The target is a helix-turn-helix transcriptional regulator from Lactococcus: MESFSERLIYLRNSHNLTPKEVREAMELSPATYSRYEKGLRVPNNEMILNFAMFYEVSPMYMLGFSHLQNGEDFLLDVLEEIESEDTPEGLKAKYALKEYRKKFAE

The starting design is a 79-residue minibinder: DIEEELMKLYEEVYEAAKEKLKGGFRIIDRMLKEGEEDSEEVRKEAREFLFDLLKAVIGMGDELDKRIMELLKEYIEAQ

Backbone model:
Amino acid sequence: MESFSERLIYLRNSHNLTPKEVREAMELSPATYSRYEKGLRVPNNEMILNFAMFYEVSPMYMLGFSHLQNGEDFLLDVLEEIESEDTPEGLKAKYALKEYRKKFAE
Amino acid sequence: DIEEELMKLYEEVYEAAKEKLKGGFRIIDRMLKEGEEDSEEVRKEAREFLFDLLKAVIGMGDELDKRIMELLKEYIEAQ
């Protein structure tokens, strides 16, 4: 499982933000924010919620209990589980994944 | 504890989403098999139903995240 610091860096990079932009939005000092990204400070639940709200991702992702950031990731994960069951529903899930990815890629 | 409560909620919604998708897939199968011919109109209707179903499950995931946010906030405020 990725650490909190690794998830934080991933989210900042994927949003094309600098450390300064994030710490200013979160009203954190440079030292405090740096400690979060370096893994030298453990977030409490309030900080988890604040980062989840800022990045608009699931608090389960920020807590490290899930790899799923949002409802789209949730859908895809459930479809992939159904696909793995080697059933008629699994064949339909495979089709659904193909159609979803084709439309999303367009 | 709060972690156990969150994981239980997550698992319940995940299983509900799985069953909703499977049920929807059976409906789609019925639409396609009961179509008199493999017509463009029937395929279009089945495809529209599919994407509505997928959107609904995305919504289940987003609603789950909102409920977890509320539970965690309540836990924090009770501390």

The site is mostly helical. The binder lays two helices over the target's hydrophobic Phe74, Leu75 and Val78, reaching Leu49, Met60 and Phe65 in one direction and Ala96 in the other. Charged target residues, including Asp77, Glu81, Glu85 and Lys92, line this surface. All structures and outcomes here are computed, and none has been tested in the lab.

What happens when round one changes the binder's Arg47 to His and Ile58 to Val, both in helix 2?

Prediction: Computed binding is about level. His47 trades a salt bridge to the target's Glu99 for a hydrogen bond. The shorter Val58 stays on Gly71 and Leu75 but meets Glu72 instead of Tyr100. The starting design remains the running best.

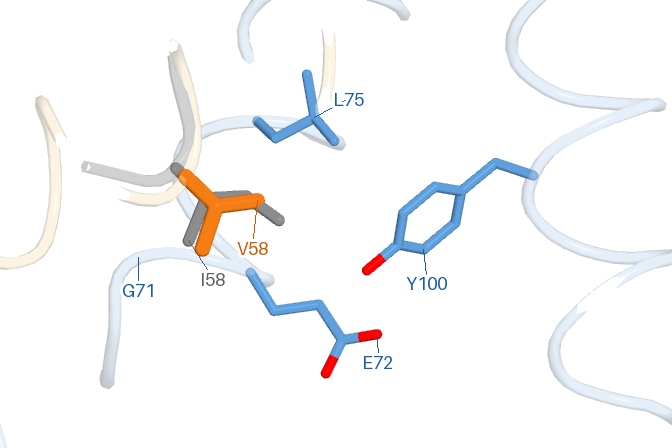
Ile58 to Val, with the old side chain gray, the new one orange, and target residues Gly71, Glu72, Leu75 and Tyr100 blue. Each close-up shows one of several predicted models, with close polar atoms joined by dashes; the text goes by what most predictions agree on, which may be fewer bonds.

What about Asp29 to Leu in helix 1, with Phe51 to Tyr in helix 2?

Prediction: The variant is predicted to bind far worse. Leu29 touches the target's Lys92 but cannot pair with its charge. Tyr51 adds a hydrogen bond to target Glu99, while the binder's Arg47 loses its salt bridge there. Lost charge pairing probably outweighs the new bond.

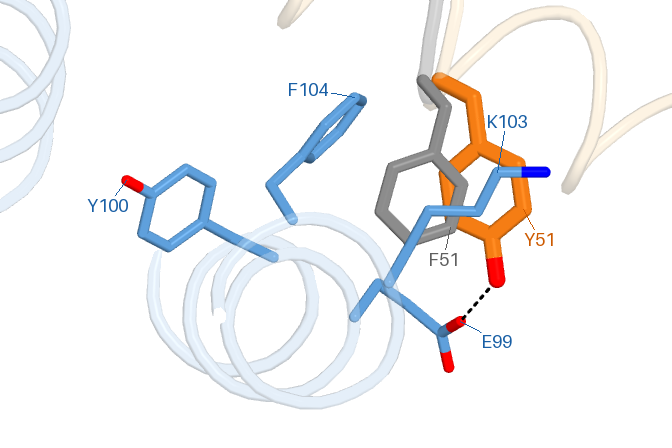
Phe51 to Tyr beside target Glu99, Tyr100, Lys103 and Phe104.

How does the binder fare with Leu6 to Ala and Met69 to Phe?

Prediction: It underperforms in silico. In helix 1, Ala6 touches the target's Phe65, whereas leucine rests on Met60. In helix 2, Phe69 keeps methionine's partners and adds target Ala52. Either the lost packing or the bulkier ring could be responsible.

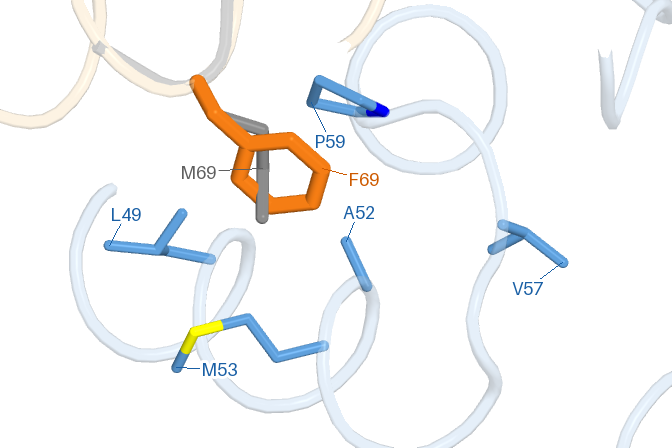
Met69 to Phe among target Leu49, Ala52, Met53 and Pro59.

What follows from Tyr10 to Leu and Tyr14 to Arg, a turn apart on helix 1?

Prediction: Computed binding goes up, and both edits enter the running best. Tyr14 hydrogen-bonds to the target's Asp77 and Glu81; Arg14 forms salt bridges with them and still lies against Phe74 and Val78. Leu10 largely lets go of target Met60. Arginine seems suited to this acidic rim of a greasy patch, though its effect is not isolated.

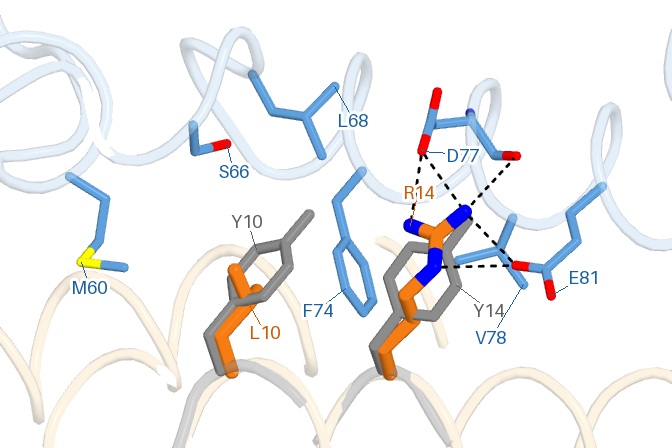
Tyr14 to Arg and Tyr10 to Leu, with target Met60, Phe74, Asp77, Val78 and Glu81.

Do Ile58 to Leu and Tyr75 to Phe, in helix 2, make a difference?

Prediction: Predicted binding is essentially unchanged, so neither is kept. Like valine earlier, Leu58 holds the target's Gly71 and Leu75 and swaps Tyr100 for Glu72, suggesting a tolerant position. Neither ring at binder position 75 makes lasting contact.

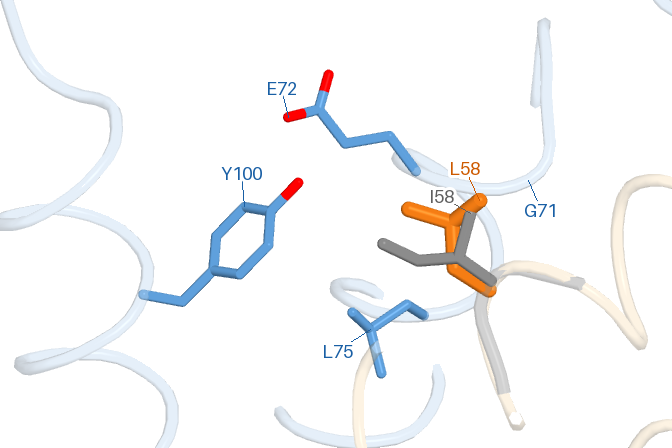
Ile58 to Leu near target Gly71, Glu72, Leu75 and Tyr100.

What comes of Glu3 to Asn and Asp62 to Glu?

Prediction: This is a poorer predicted binder. Asn3, early in helix 1, stays against the target's Phe65. In helix 2, Glu62 loses aspartate's hydrogen bond to the backbone of target Gly71. The charge is the same, so length may matter here.

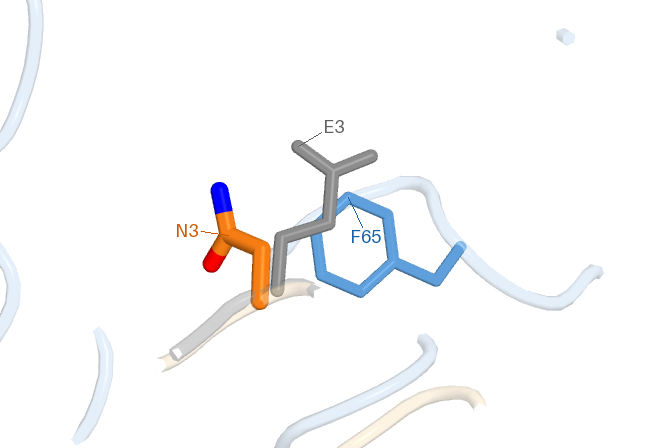
Glu3 to Asn next to target Phe65.

How do Phe25 to Arg in helix 1 and Ile68 to Val in helix 2 play out?

Prediction: Computed binding goes down sharply. Phe25 nestles against the target's Glu89, Lys92, Ala93 and Ala96, whereas Arg25 finds no stable partner. The binder shifts, and its Arg14 leaves target Phe74. Since Val68 retains target Pro59 and Met60, the missing ring is the likelier cause.

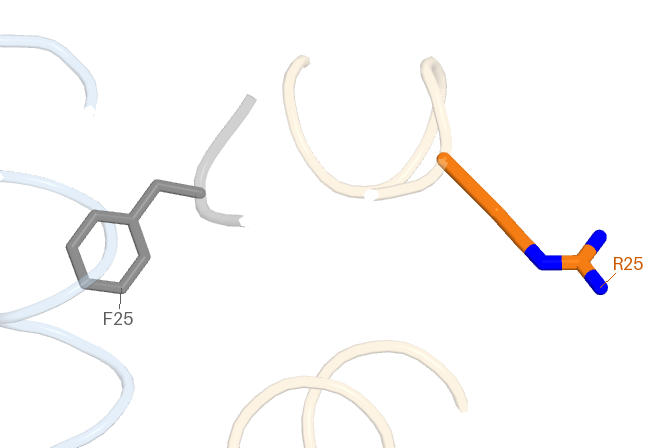
Phe25 to Arg, with the old binder laid onto the new pose.

And Leu50 to Met with Ile68 to Phe, both in helix 2?

Prediction: Predicted binding is weaker. Met50 keeps the target's Tyr95 and Ala96 and adds Glu99. Phe68 stays on target Met60 but exchanges Pro59 for Phe65. These contacts offer no clear explanation.

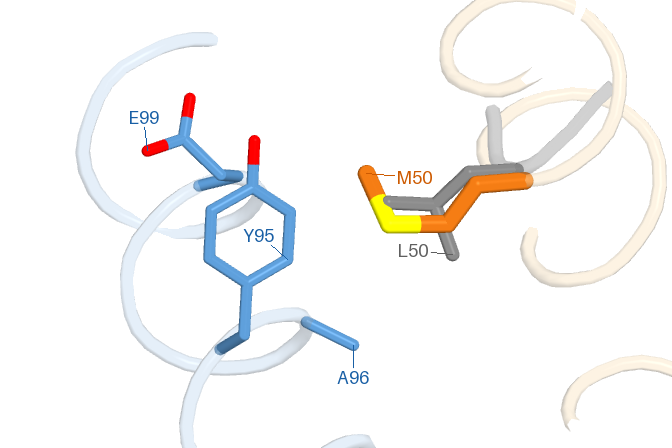
Leu50 to Met beside target Tyr95, Ala96 and Glu99.

What if a round pairs Lys22 to Pro with Leu54 to Lys?

Prediction: The pair underperforms badly in silico, and the binder cannot be reliably placed. In the running best, Lys22 forms a salt bridge with the target's Glu85, and Leu54 sits against Leu75 and Tyr100. Proline may distort helix 1, while lysine would push a charge from helix 2 into hydrophobic surroundings.

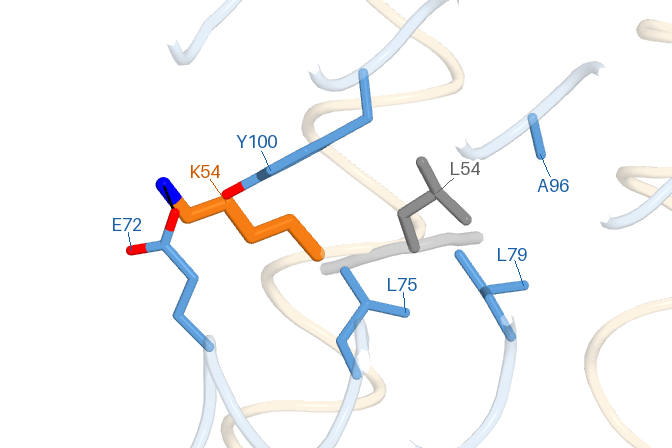
Leu54 to Lys, with target Leu75, Leu79, Ala96 and Tyr100.

Where do Phe51 to Leu and Leu54 to Gln lead?

Prediction: The design is predicted to bind worse. Phe51 spans the target's Glu99, Lys103 and Phe104, but leucine only grazes Lys103. The polar Gln54 keeps target Leu75 and loses Tyr100. Both edits plausibly thin the hydrophobic face of helix 2.

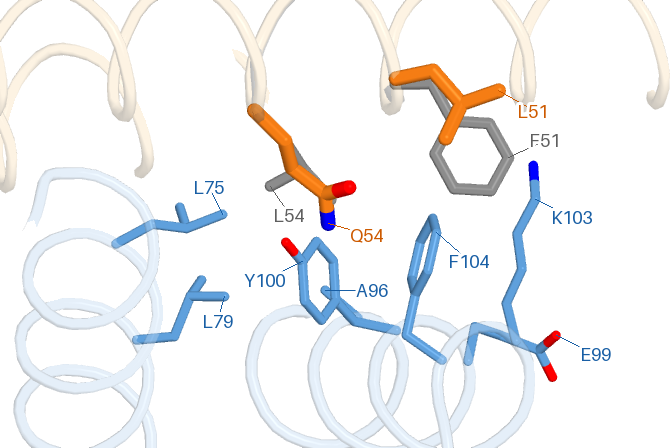
Leu54 to Gln and Phe51 to Leu, with target Leu75, Glu99, Tyr100, Lys103 and Phe104.

What is the effect of Arg14 to Ile and Phe25 to Ile?

Prediction: Predicted binding is much weaker. Ile14 still touches the target's Phe74 and Val78 but forfeits the salt bridges to Asp77 and Glu81. Ile25 no longer reaches target Ala93 or Ala96. Hydrophobicity alone apparently falls short along this stretch of helix 1.

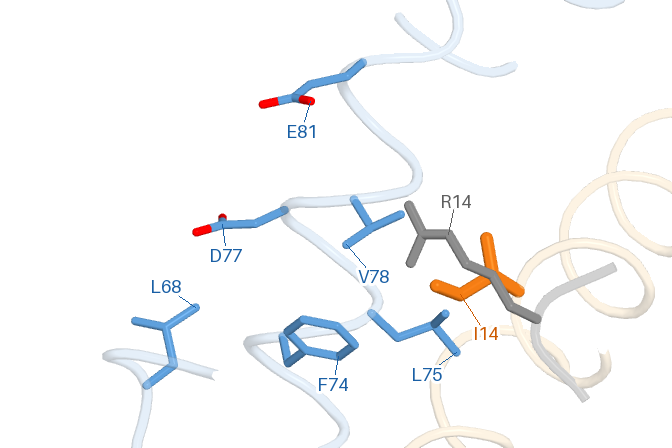
Arg14 to Ile among target Phe74, Asp77, Val78 and Glu81.

How about the neighboring edits Phe25 to Tyr and Arg26 to Ala?

Prediction: They make a far poorer predicted binder. Tyr25 holds the target's Lys92 and Ala93 but loses Glu89 and Ala96, perhaps because its hydroxyl fits poorly. Ala26 also gives up a salt bridge to target Glu89, so the blame may be shared.

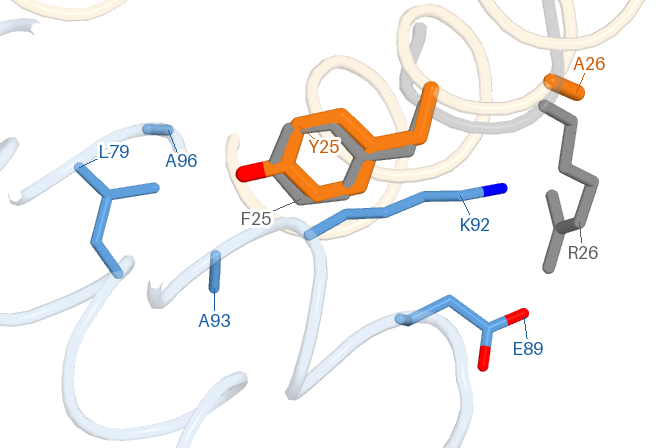
Phe25 to Tyr and Arg26 to Ala, with target Glu89, Lys92, Ala93 and Ala96.

What do Ile2 to Met and Glu3 to Lys do at the start of helix 1?

Prediction: This variant outperforms the running best in silico and replaces it. Ile2 has no lasting partner, while Met2 reaches the target's Asn45 and Phe65. Lys3 keeps the contact with Phe65. Methionine's flexible reach may help, as may positive charge on a binder facing an acidic target; this round cannot separate them.

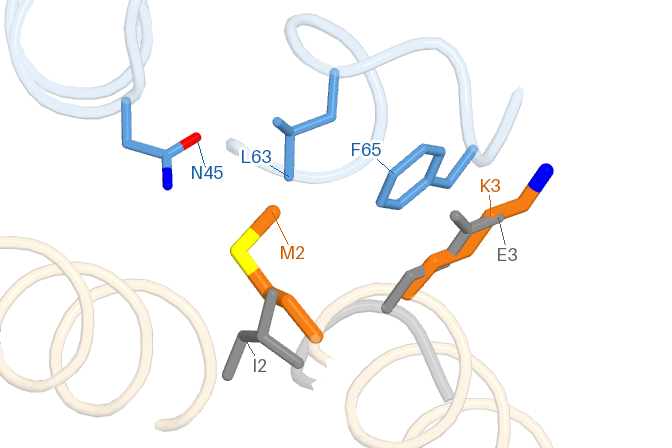
Ile2 to Met and Glu3 to Lys near target Asn45, Leu63 and Phe65.

What happens with Met2 to Asn and Asp29 to Tyr?

Prediction: Computed binding falls steeply, and no trustworthy bound arrangement emerges. The edits remove the methionine that lies on the target's Phe65 and the charge that pairs with Lys92. Either loss could matter, and the second echoes Asp29 to Leu.

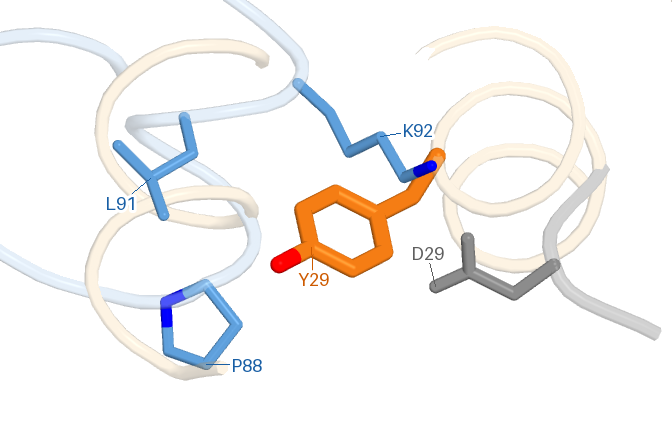
Asp29 to Tyr, laid onto the earlier design's pose, with target Pro88, Leu91 and Lys92.

How does Phe25 to Tyr fare alongside Leu72 to Ser?

Prediction: The variant is predicted to bind much worse. Tyr25 touches the target's Glu89 and Lys92 but leaves Ala93 and Ala96. In helix 2, the small, polar Ser72 keeps target Leu49 and loses Asn45. Tyrosine again misses Ala96, hinting that this spot prefers a plain ring.

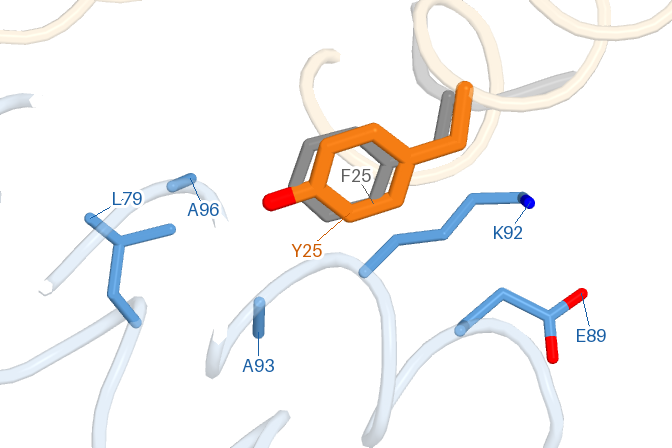
Phe25 to Tyr beside target Glu89, Lys92, Ala93 and Ala96.

What of Lys18 to Arg in helix 1 and Gly61 to Asp in helix 2?

Prediction: Computed binding goes down. Arg18 preserves the salt bridges to the target's Glu81 and Glu85 but loses Ile82. Where glycine makes scant contact, Asp61 meets target Phe74 and hydrogen-bonds to the Gly71 backbone. Meanwhile the binder's Arg14 loses its hydrogen bond to the Asp77 backbone, so the losses may outweigh the gains.

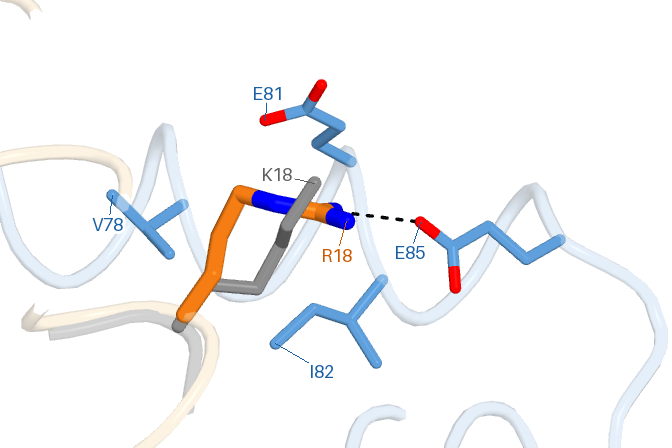
Lys18 to Arg among target Val78, Glu81, Ile82 and Glu85.

The overall best carries Ile2 to Met, Glu3 to Lys, Tyr10 to Leu and Tyr14 to Arg. It is predicted to bind far better than the start, with a confidently modelled interface.

Its sequence is: DMKEELMKLLEEVREAAKEKLKGGFRIIDRMLKEGEEDSEEVRKEAREFLFDLLKAVIGMGDELDKRIMELLKEYIEAQ

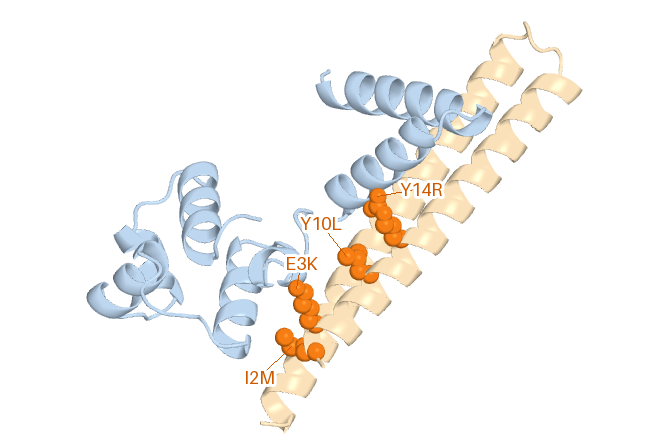
The whole final complex, with the target pale blue, the binder pale orange, and side chains that differ from the start as orange spheres.

For this target, the predictions favor a hydrophobic center bordered by matching charges. The binder's Leu21, Leu54, Val57 and Ile58 cover the area around target Leu75, with valine or leucine also tolerated at 58. Phenylalanine is preferred at binder position 25, against target Ala93 and Ala96, and at 51, against Glu99 and Lys103. The binder's Arg14, Lys18, Lys22 and Arg26 follow the acidic stripe from Asp77 to Glu89, while its Asp29 answers Lys92 and its short Asp62 bonds to the Gly71 backbone. Met2 extends the packing around target Phe65.

Because the edits come in pairs, single-residue lessons are inferences. Still, the predictions argue against replacing the binder's Phe25, removing the charge at 14 or 29, putting a polar residue at 54, or introducing proline into helix 1.